Biochemist: How does a minibinder hold a site where greasy side chains and exposed backbone lie among charges of both signs? The target is a hydroxylase from Alcaligenaceae, possibly a single domain of it.

Target sequence: MNDATLRINDFLYDLSEFLDQESYPDFLGCCHEGFRYCVRAYSPELGKDMVWLDHDKASMANMTGMVAQHVRMGGTFTRQVGPARLRELGPGEYEARAKFVVTHTDPAGRSVLFACGTYRDVLADGERLLLKQRDVRLQTRSLGAGIHVPL

Starting binder: GLFEELQRILDEAEKNPSSWAVWFVMVELFRAGINREDVEEFADEIERLARSGKVSPQEIVRVGKIYLKAIRKRHEARQ

Predicted complex (target, then binder):
């Protein structure tokens, strides 16, 4: 296992912890200024991706700010992120693909599957690692009231 | 019927707006054999709005209701 693989998987774990803790300023602090966040699921029926969200960094900041103020699901989200497979895109730039599961545990302590799929991330490895792109490819196609928190 | 059920789904979605409801309606129109070009036009516009990142879920649901009504009208005219 090479040094980049260890460092990137540690970074992805840290990102998942920030999201679980709703520490959105910390999450965004790990994002490149050109950060793009897309959430999609493929529809065999339509023969195309159903794009739920496609945000730049400013839009992500607005979305996460709204969560802190107005929209709260009772309970907690917990993410399990599998080991990332890397592909070098160029000097200091990596694609990382990792499978994920997000569970929601309500105030009564009942845990259910919320979403699962694959992150297809692009990372910039300069002075520090930064998340340049997160493309969330959902297997889950039914999210109830929709997506109001970053996956 | 089909259109009444889909209208009800979008009316309910206005209370807790989500683009998911609009995509669900498009999938159901396709499965029901509604004119493919009409459904593709609907899907293309909703995708364009979602990709802009500038349109609220509330507006996406409103646009979805407009398209559903237009598609119903065209479908009934073809019968």
């Amino acid at each position: 296992m090479n040094d980049a693989t260890l460092r990137i998987n540690d970074f992805l774990y840290d990102l998942s912890e920030f999201l679980d803790q709703e520490s959105y300023p910390d999450f965004l602090g790990c994002c490149h200024e050109g950060f793009r966040y897309c959430v999609r699921a493929y529809s065999p029926e339509l023969g195309k991706d159903m794009v739920w969200l496609d945000h730049d960094k400013a839009s992500m900041a607005n979305m996460t700010g709204m969560v802190a103020q107005h929209v709260r699901m009772g309970g907690t989200f917990t993410r399990q992120v599998g080991p990332a497979r890397l592909r070098e895109l160029g000097p200091g730039e990596y694609e990382a693909r990792a499978k994920f599961v997000v569970t929601h545990t309500d105030p009564a302590g009942r845990s259910v599957l919320f979403a699962c799929g694959t992150y297809r991330d692009v990372l910039a490895d300069g002075e520090r690692l930064l998340l340049k792109q997160r493309d969330v490819r959902l297997q889950t196609r039914s999210l109830g009231a929709g997506i109001h928190v970053p996956l | 019927g089909l259109f009444e059920e889909l209208q009800r789904i979008l009316d309910e979605a206005e209370k807790n707006p989500s683009s998911w409801a609009v995509w669900f309606v498009m999938v159901e129109l396709f499965r029901a054999g509604i004119n493919r070009e009409d459904v593709e036009e609907f899907a293309d516009e909703i995708e364009r709005l979602a990709r802009s990142g500038k349109v609220s879920p509330q507006e996406i649901v409103r646009v979805g209701k407009i398209y559903l009504k237009a598609i119903r009208k065209r479908h009934e005219a073809r019968q």

Structural biologist: Its second helix meets the hydrophobic patch, while its third supplies most of the charge pairing. All structures and outcomes here are computed and would need testing at the bench.

Biochemist: With the start as our reference, what does mutating the binder's glutamate 40 to leucine do?

Structural biologist: The mutant is level by the score. Glu40, in helix 3, has no steady target contact, and leucine only grazes target Leu46. Binder Phe30 also gains contact with that residue, without evident benefit, so glutamate stays.

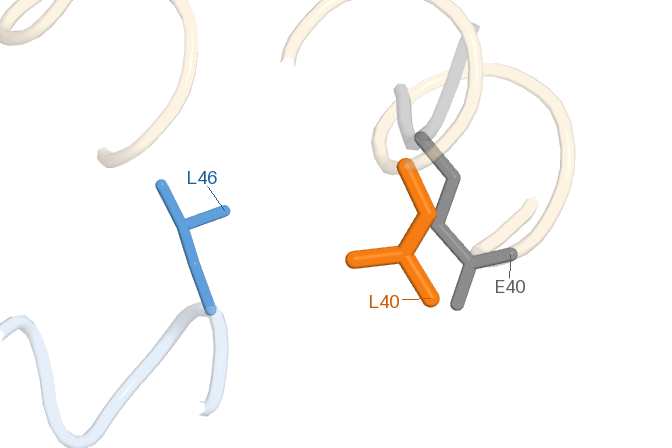
Glutamate 40 to leucine near target Leu46, with the old side chain gray, the new one orange and target residues blue. Throughout, dashed lines are the polar contacts of just the one model drawn; a bond that most other predictions lack is treated as absent in the text.

Biochemist: And tryptophan 20 to valine, in helix 2?

Structural biologist: That is predicted to boost binding, and the mutant becomes the reference. Valine keeps the contact with target Trp52 and adds target Gly146. A compact hydrophobic group may fit between strand and loop more easily than a broad indole.

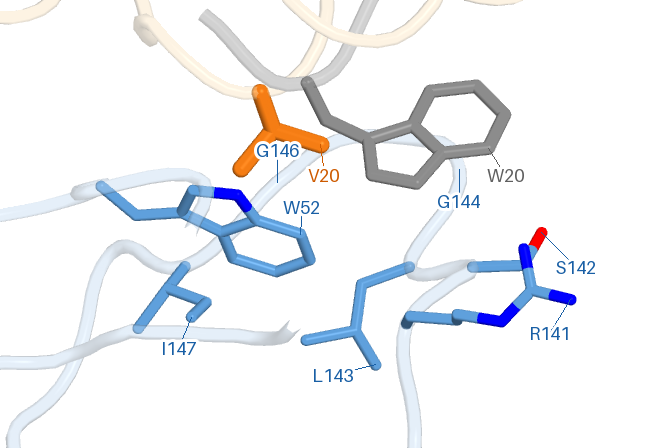
Tryptophan 20 to valine, with target Trp52, Gly146 and neighboring loop residues.

Biochemist: What about glutamate 47 to glycine, in helix 3?

Structural biologist: It is far inferior by the score. Glu47 forms a salt bridge with target Lys48 and rests against target Val51; with glycine, no reliable binding arrangement emerges. Glycine cannot supply those side-chain contacts and may also loosen the helix.

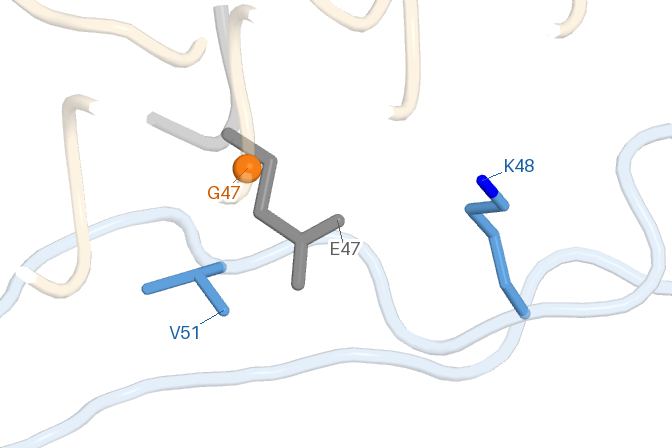
Glutamate 47 to glycine, with target Lys48 and Val51.

Biochemist: How does tryptophan 23 to tyrosine fare?

Structural biologist: Predicted binding diminishes sharply. From helix 2, Trp23 lies against target Leu46, Met50 and Trp52 and hydrogen-bonds to the backbone of target Val51. The mutant cannot be placed with confidence, suggesting that tyrosine misses the indole's shape and donor geometry.

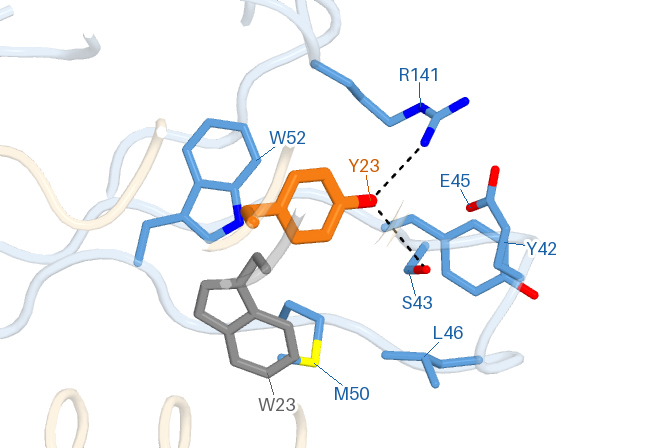
Tryptophan 23 to tyrosine amid target residues including Leu46, Met50 and Trp52.

Biochemist: Serine 18 to aspartate, in the loop before helix 2?

Structural biologist: This mutant is inferior by the score. Serine brushes the target loop from Ala145 to His148, whereas aspartate skims its Gly144 and Ile147. Binder Ser19 loses its hydrogen bond to the backbone of target Trp52, and binder Val20 leaves target Gly146. A negative charge may suit this largely nonpolar stretch poorly.

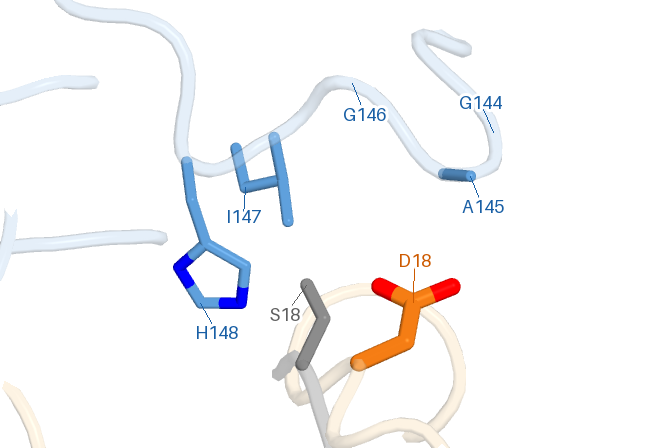
Serine 18 to aspartate beside target Gly144 through His148.

Biochemist: What happens with aspartate 44 to tyrosine, in helix 3?

Structural biologist: It is predicted to diminish binding. A salt bridge to target Lys48 gives way to packing against target Leu46 and Met50. Binder Phe30 gains target Leu46, but binder Val27 loses it, and binder Ala50 parts from target Val51. The new packing apparently fails to repay those losses.

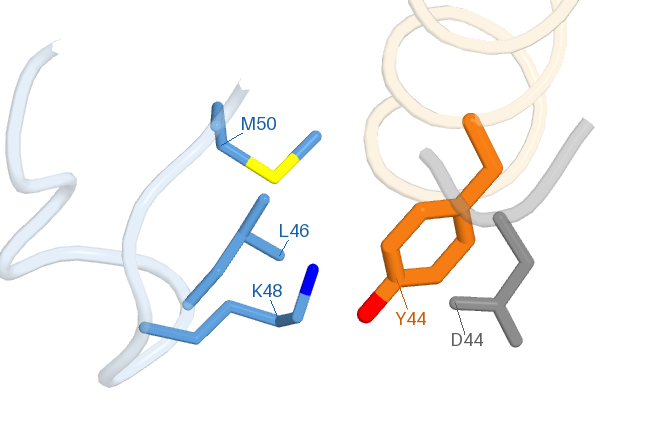
Aspartate 44 to tyrosine, with target Leu46, Lys48 and Met50.

Biochemist: And tryptophan 23 to leucine?

Structural biologist: By the score, it is far inferior, and its position on the target is uncertain. Leucine is hydrophobic but smaller, and its side chain cannot hydrogen-bond to target Val51. Greasiness alone seems insufficient here.

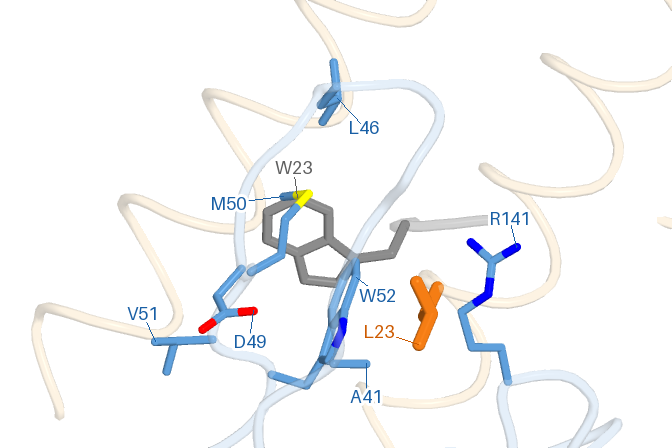
Tryptophan 23 to leucine near target Leu46, Met50, Val51 and Trp52.

Biochemist: What of valine 20 to lysine?

Structural biologist: Binding is expected to diminish. Lysine still meets target Trp52 but exchanges target Gly146 for Leu143. Since valine outranks both lysine and tryptophan, this spot probably prefers something short and nonpolar.

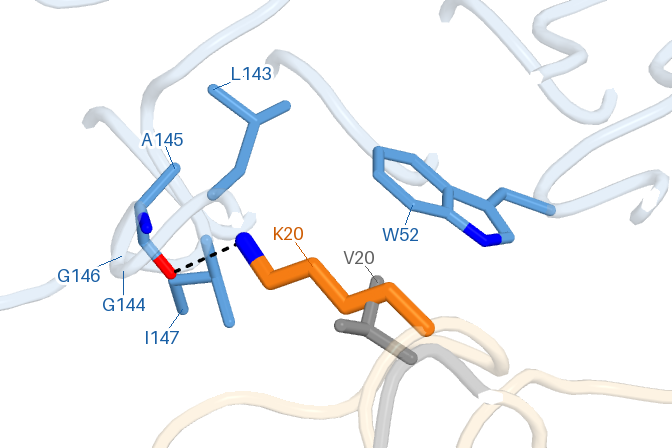
Valine 20 to lysine, with target Trp52 and Leu143 through Ile147.

Biochemist: Glutamate 47 to arginine?

Structural biologist: That greatly diminishes predicted binding, leaving no dependable model of the complex. A positive group replaces the acidic partner of target Lys48. Arginine favors helices, unlike glycine, so the missing salt bridge is a plausible explanation for both results.

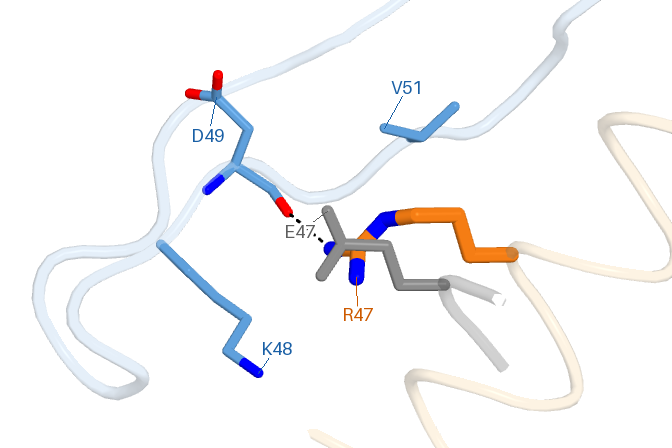
Glutamate 47 to arginine, with target Lys48, Asp49 and Val51.

Biochemist: How about methionine 26 to tryptophan, in helix 2?

Structural biologist: The mutant is far inferior by the score. Flexible methionine nestles against target Leu46, whereas tryptophan leaves the binder without a convincing placement. The rigid rings may crowd the interface.

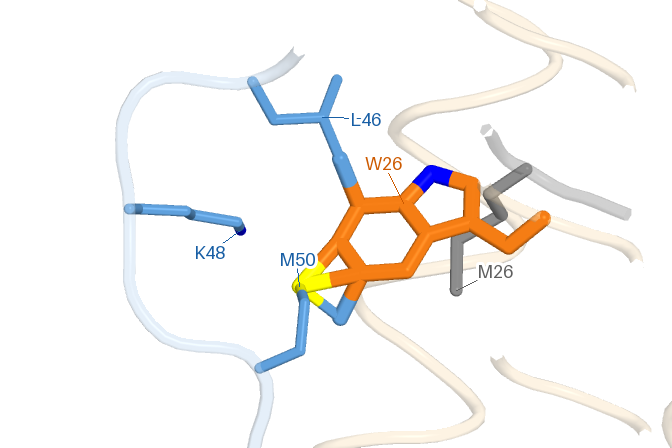
Methionine 26 to tryptophan, with target Leu46, Lys48 and Met50.

Biochemist: And proline 17 to asparagine, in the binder's loop?

Structural biologist: It is predicted to diminish binding severely. Proline lightly touches target His148, while asparagine grazes target His70. Binder Trp23 gains packing against target Val51, and binder Val20 loses target Gly146. The binder may shift, but these contacts hardly explain so large an effect.

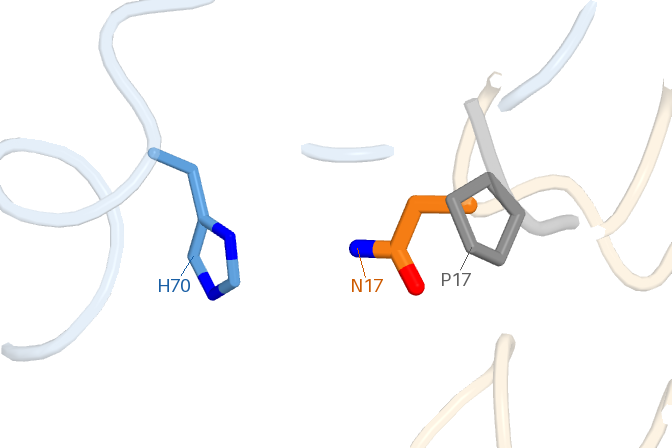
Proline 17 to asparagine near target His70, with the old binder laid onto the new pose.

Biochemist: What does alanine 50 to threonine do, in helix 3?

Structural biologist: It is superior by the score and joins Val20 in the reference. Threonine keeps alanine's contact with target Val51 and extends to target Leu53, while binder Phe30 picks up target Leu46. The slightly larger side chain probably covers more of the strand's hydrophobic surface.

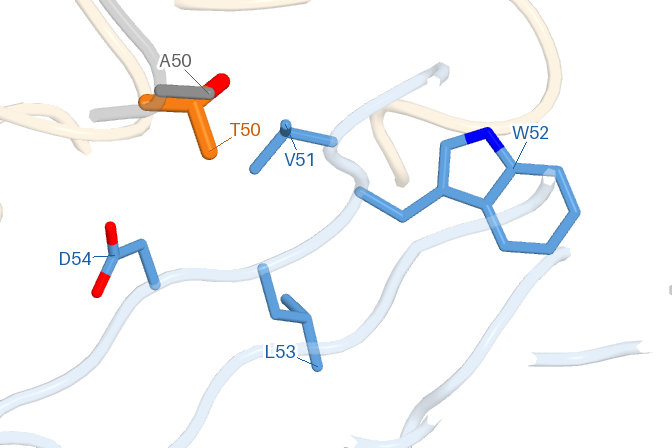
Alanine 50 to threonine beside target Val51 through Asp54.

Biochemist: Serine 18 to asparagine?

Structural biologist: Predicted binding is essentially unchanged, so serine stays. Its glancing contacts give way to firmer packing against target Ala145. Perhaps offsetting that, binder Asn16 loses its packing and hydrogen bond with target His148, and binder Ser19 its bond to target Trp52.

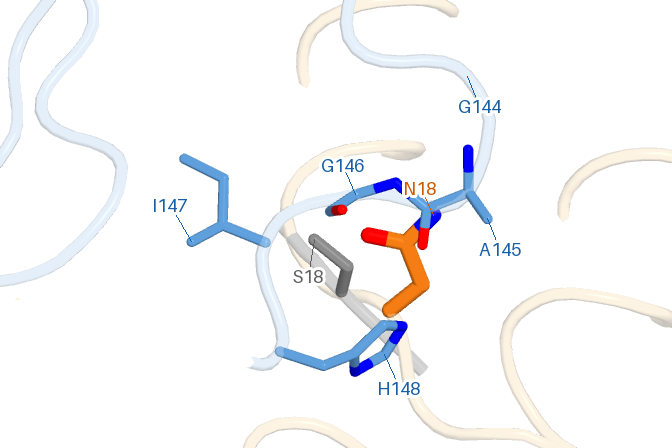
Serine 18 to asparagine beside target Gly144 through His148.

Biochemist: And arginine 51 to serine, in helix 3?

Structural biologist: By the score, that is inferior. Although close to the target's positive Arg40, arginine lies against target Val51 and forms a salt bridge with target Asp54. Serine scarcely reaches target Arg36, Val51 and Asp54. Packing also disappears between binder Asn16 and target His148, and between binder Glu47 and target Val51. Arginine's contacts seem to outweigh its repulsion.

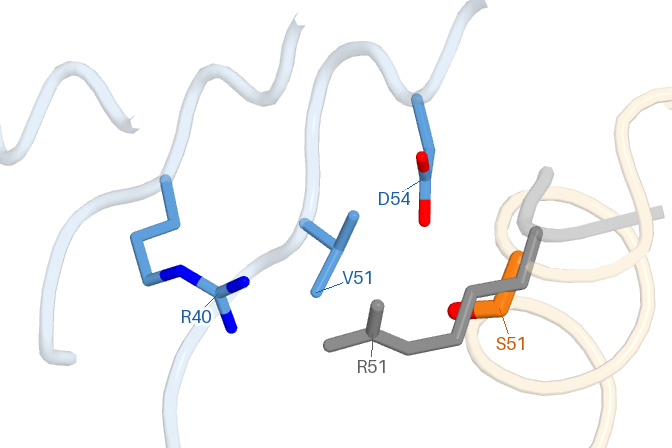
Arginine 51 to serine, with target Arg40, Val51 and Asp54.

Biochemist: What about tryptophan 23 to threonine?

Structural biologist: Modelled binding diminishes drastically, and no trustworthy pose results. Threonine is probably too short to span the hydrophobic patch and reach the backbone of target Val51. Like tyrosine and leucine, it lacks the indole's combination of breadth and a ring NH.

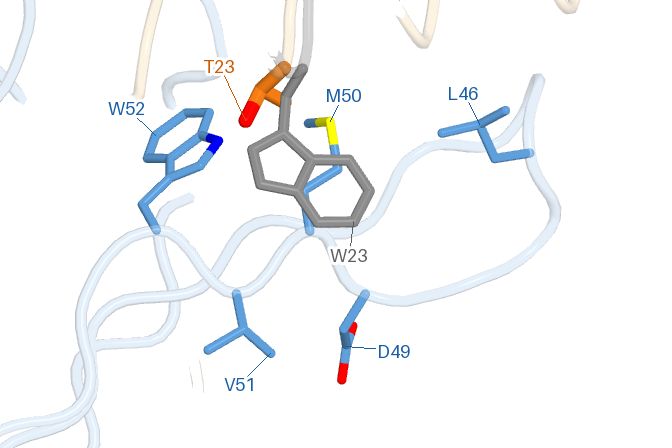
Tryptophan 23 to threonine, laid onto the earlier design's pose, with target Leu46 and Asp49 through Trp52.

Biochemist: Phenylalanine 30 to alanine, in helix 2?

Structural biologist: This mutation is predicted to boost binding and is carried into the reference. Phenylalanine contacts target Glu45 and Leu46; alanine keeps only the former, while binder Met26 now settles against the latter. Removing the ring may let the helix seat more comfortably.

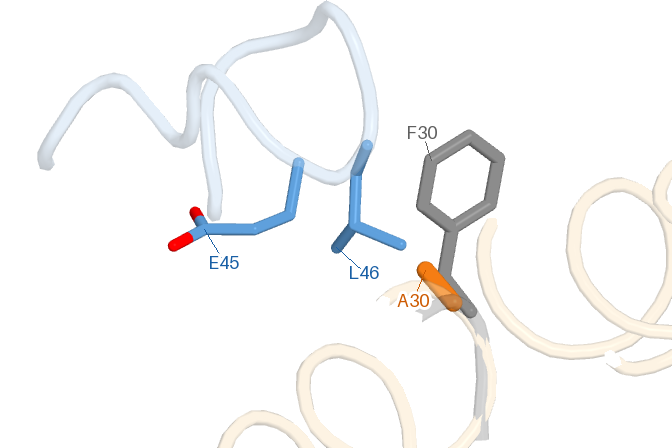
Phenylalanine 30 to alanine, with target Glu45 and Leu46.

Biochemist: How does proline 17 to glycine compare?

Structural biologist: It is about equal by the score, and proline remains. The faint touch on target His148 goes, as does binder Ser19's bond to target Trp52, but binder Arg31 also escapes the like charge of target Arg141. Proline itself therefore seems dispensable, despite the asparagine result.

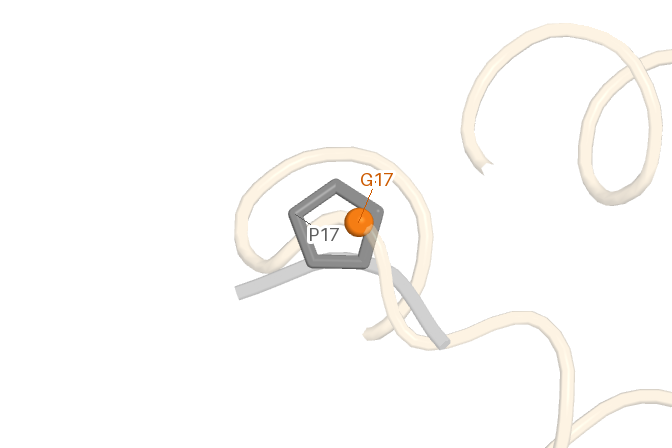
Proline 17 to glycine, with no target residue close enough to draw.

Biochemist: And phenylalanine 24 to glutamine, in helix 2?

Structural biologist: Predicted binding holds steady, and the reference stands. Neither side chain has a lasting target contact, which probably explains the tolerance. Binder Arg31 again separates from target Arg141, without apparent gain.

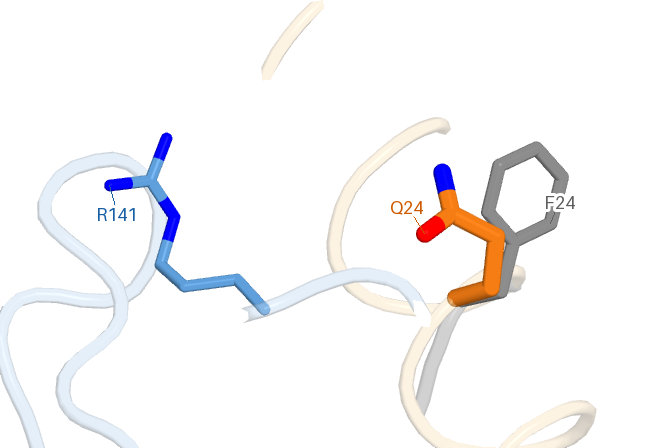
Phenylalanine 24 to glutamine, with target Arg141.

Biochemist: What does serine 18 to asparagine do now that the binder carries Ala30?

Structural biologist: It is again level by the score and is not kept. Asparagine only skims target Gly144, in place of serine's light loop contacts. Binder Ser19 loses its bond to target Trp52, and binder Val20 its contact with target Gly146. Aspartate causes those same losses, so its penalty may stem from charge.

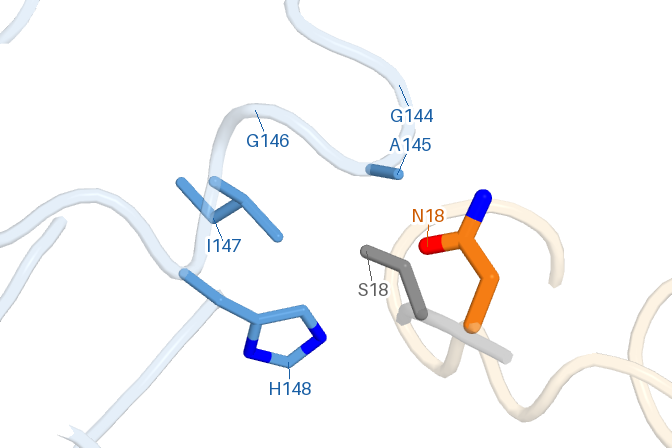
Serine 18 to asparagine, with target Gly144 through His148.

Biochemist: Which design ranks highest overall?

Structural biologist: The one combining tryptophan 20 to valine, alanine 50 to threonine and phenylalanine 30 to alanine. It is far superior to the start by the score, with a confidently predicted interface.

Its sequence: GLFEELQRILDEAEKNPSSVAVWFVMVELARAGINREDVEEFADEIERLTRSGKVSPQEIVRVGKIYLKAIRKRHEARQ

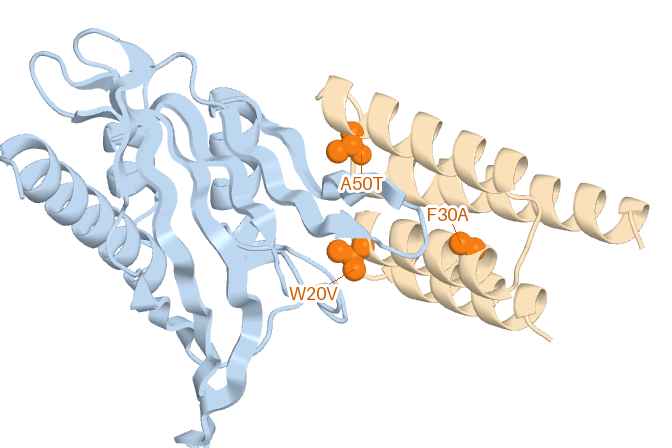
The whole final complex, with the target pale blue, the binder pale orange and side chains that differ from the start as orange spheres.

Biochemist: So what does this target want from a binder?

Structural biologist: The predictions favor a binder with Trp23 covering target Leu46 and Met50 and hydrogen-bonding to the backbone of target Val51. Around it they favor modest side chains: Val20 against target Trp52 and Gly146, Met26 and Val27 against target Leu46, Ala30 beside target Glu45, and Thr50 over target Val51 and Leu53.

They also favor keeping the charge pairs, with binder Asp44 and Glu47 facing target Lys48, and binder Arg51 facing target Asp54. Binder Arg31 pairs with target Glu45, though, like Val27, it is not tested by mutation. The changes to avoid, by these predictions, are replacing binder Trp23 or Glu47, putting bulky rings at 20, 26, 30 or 44, and introducing lysine at 20, aspartate at 18 or asparagine at 17.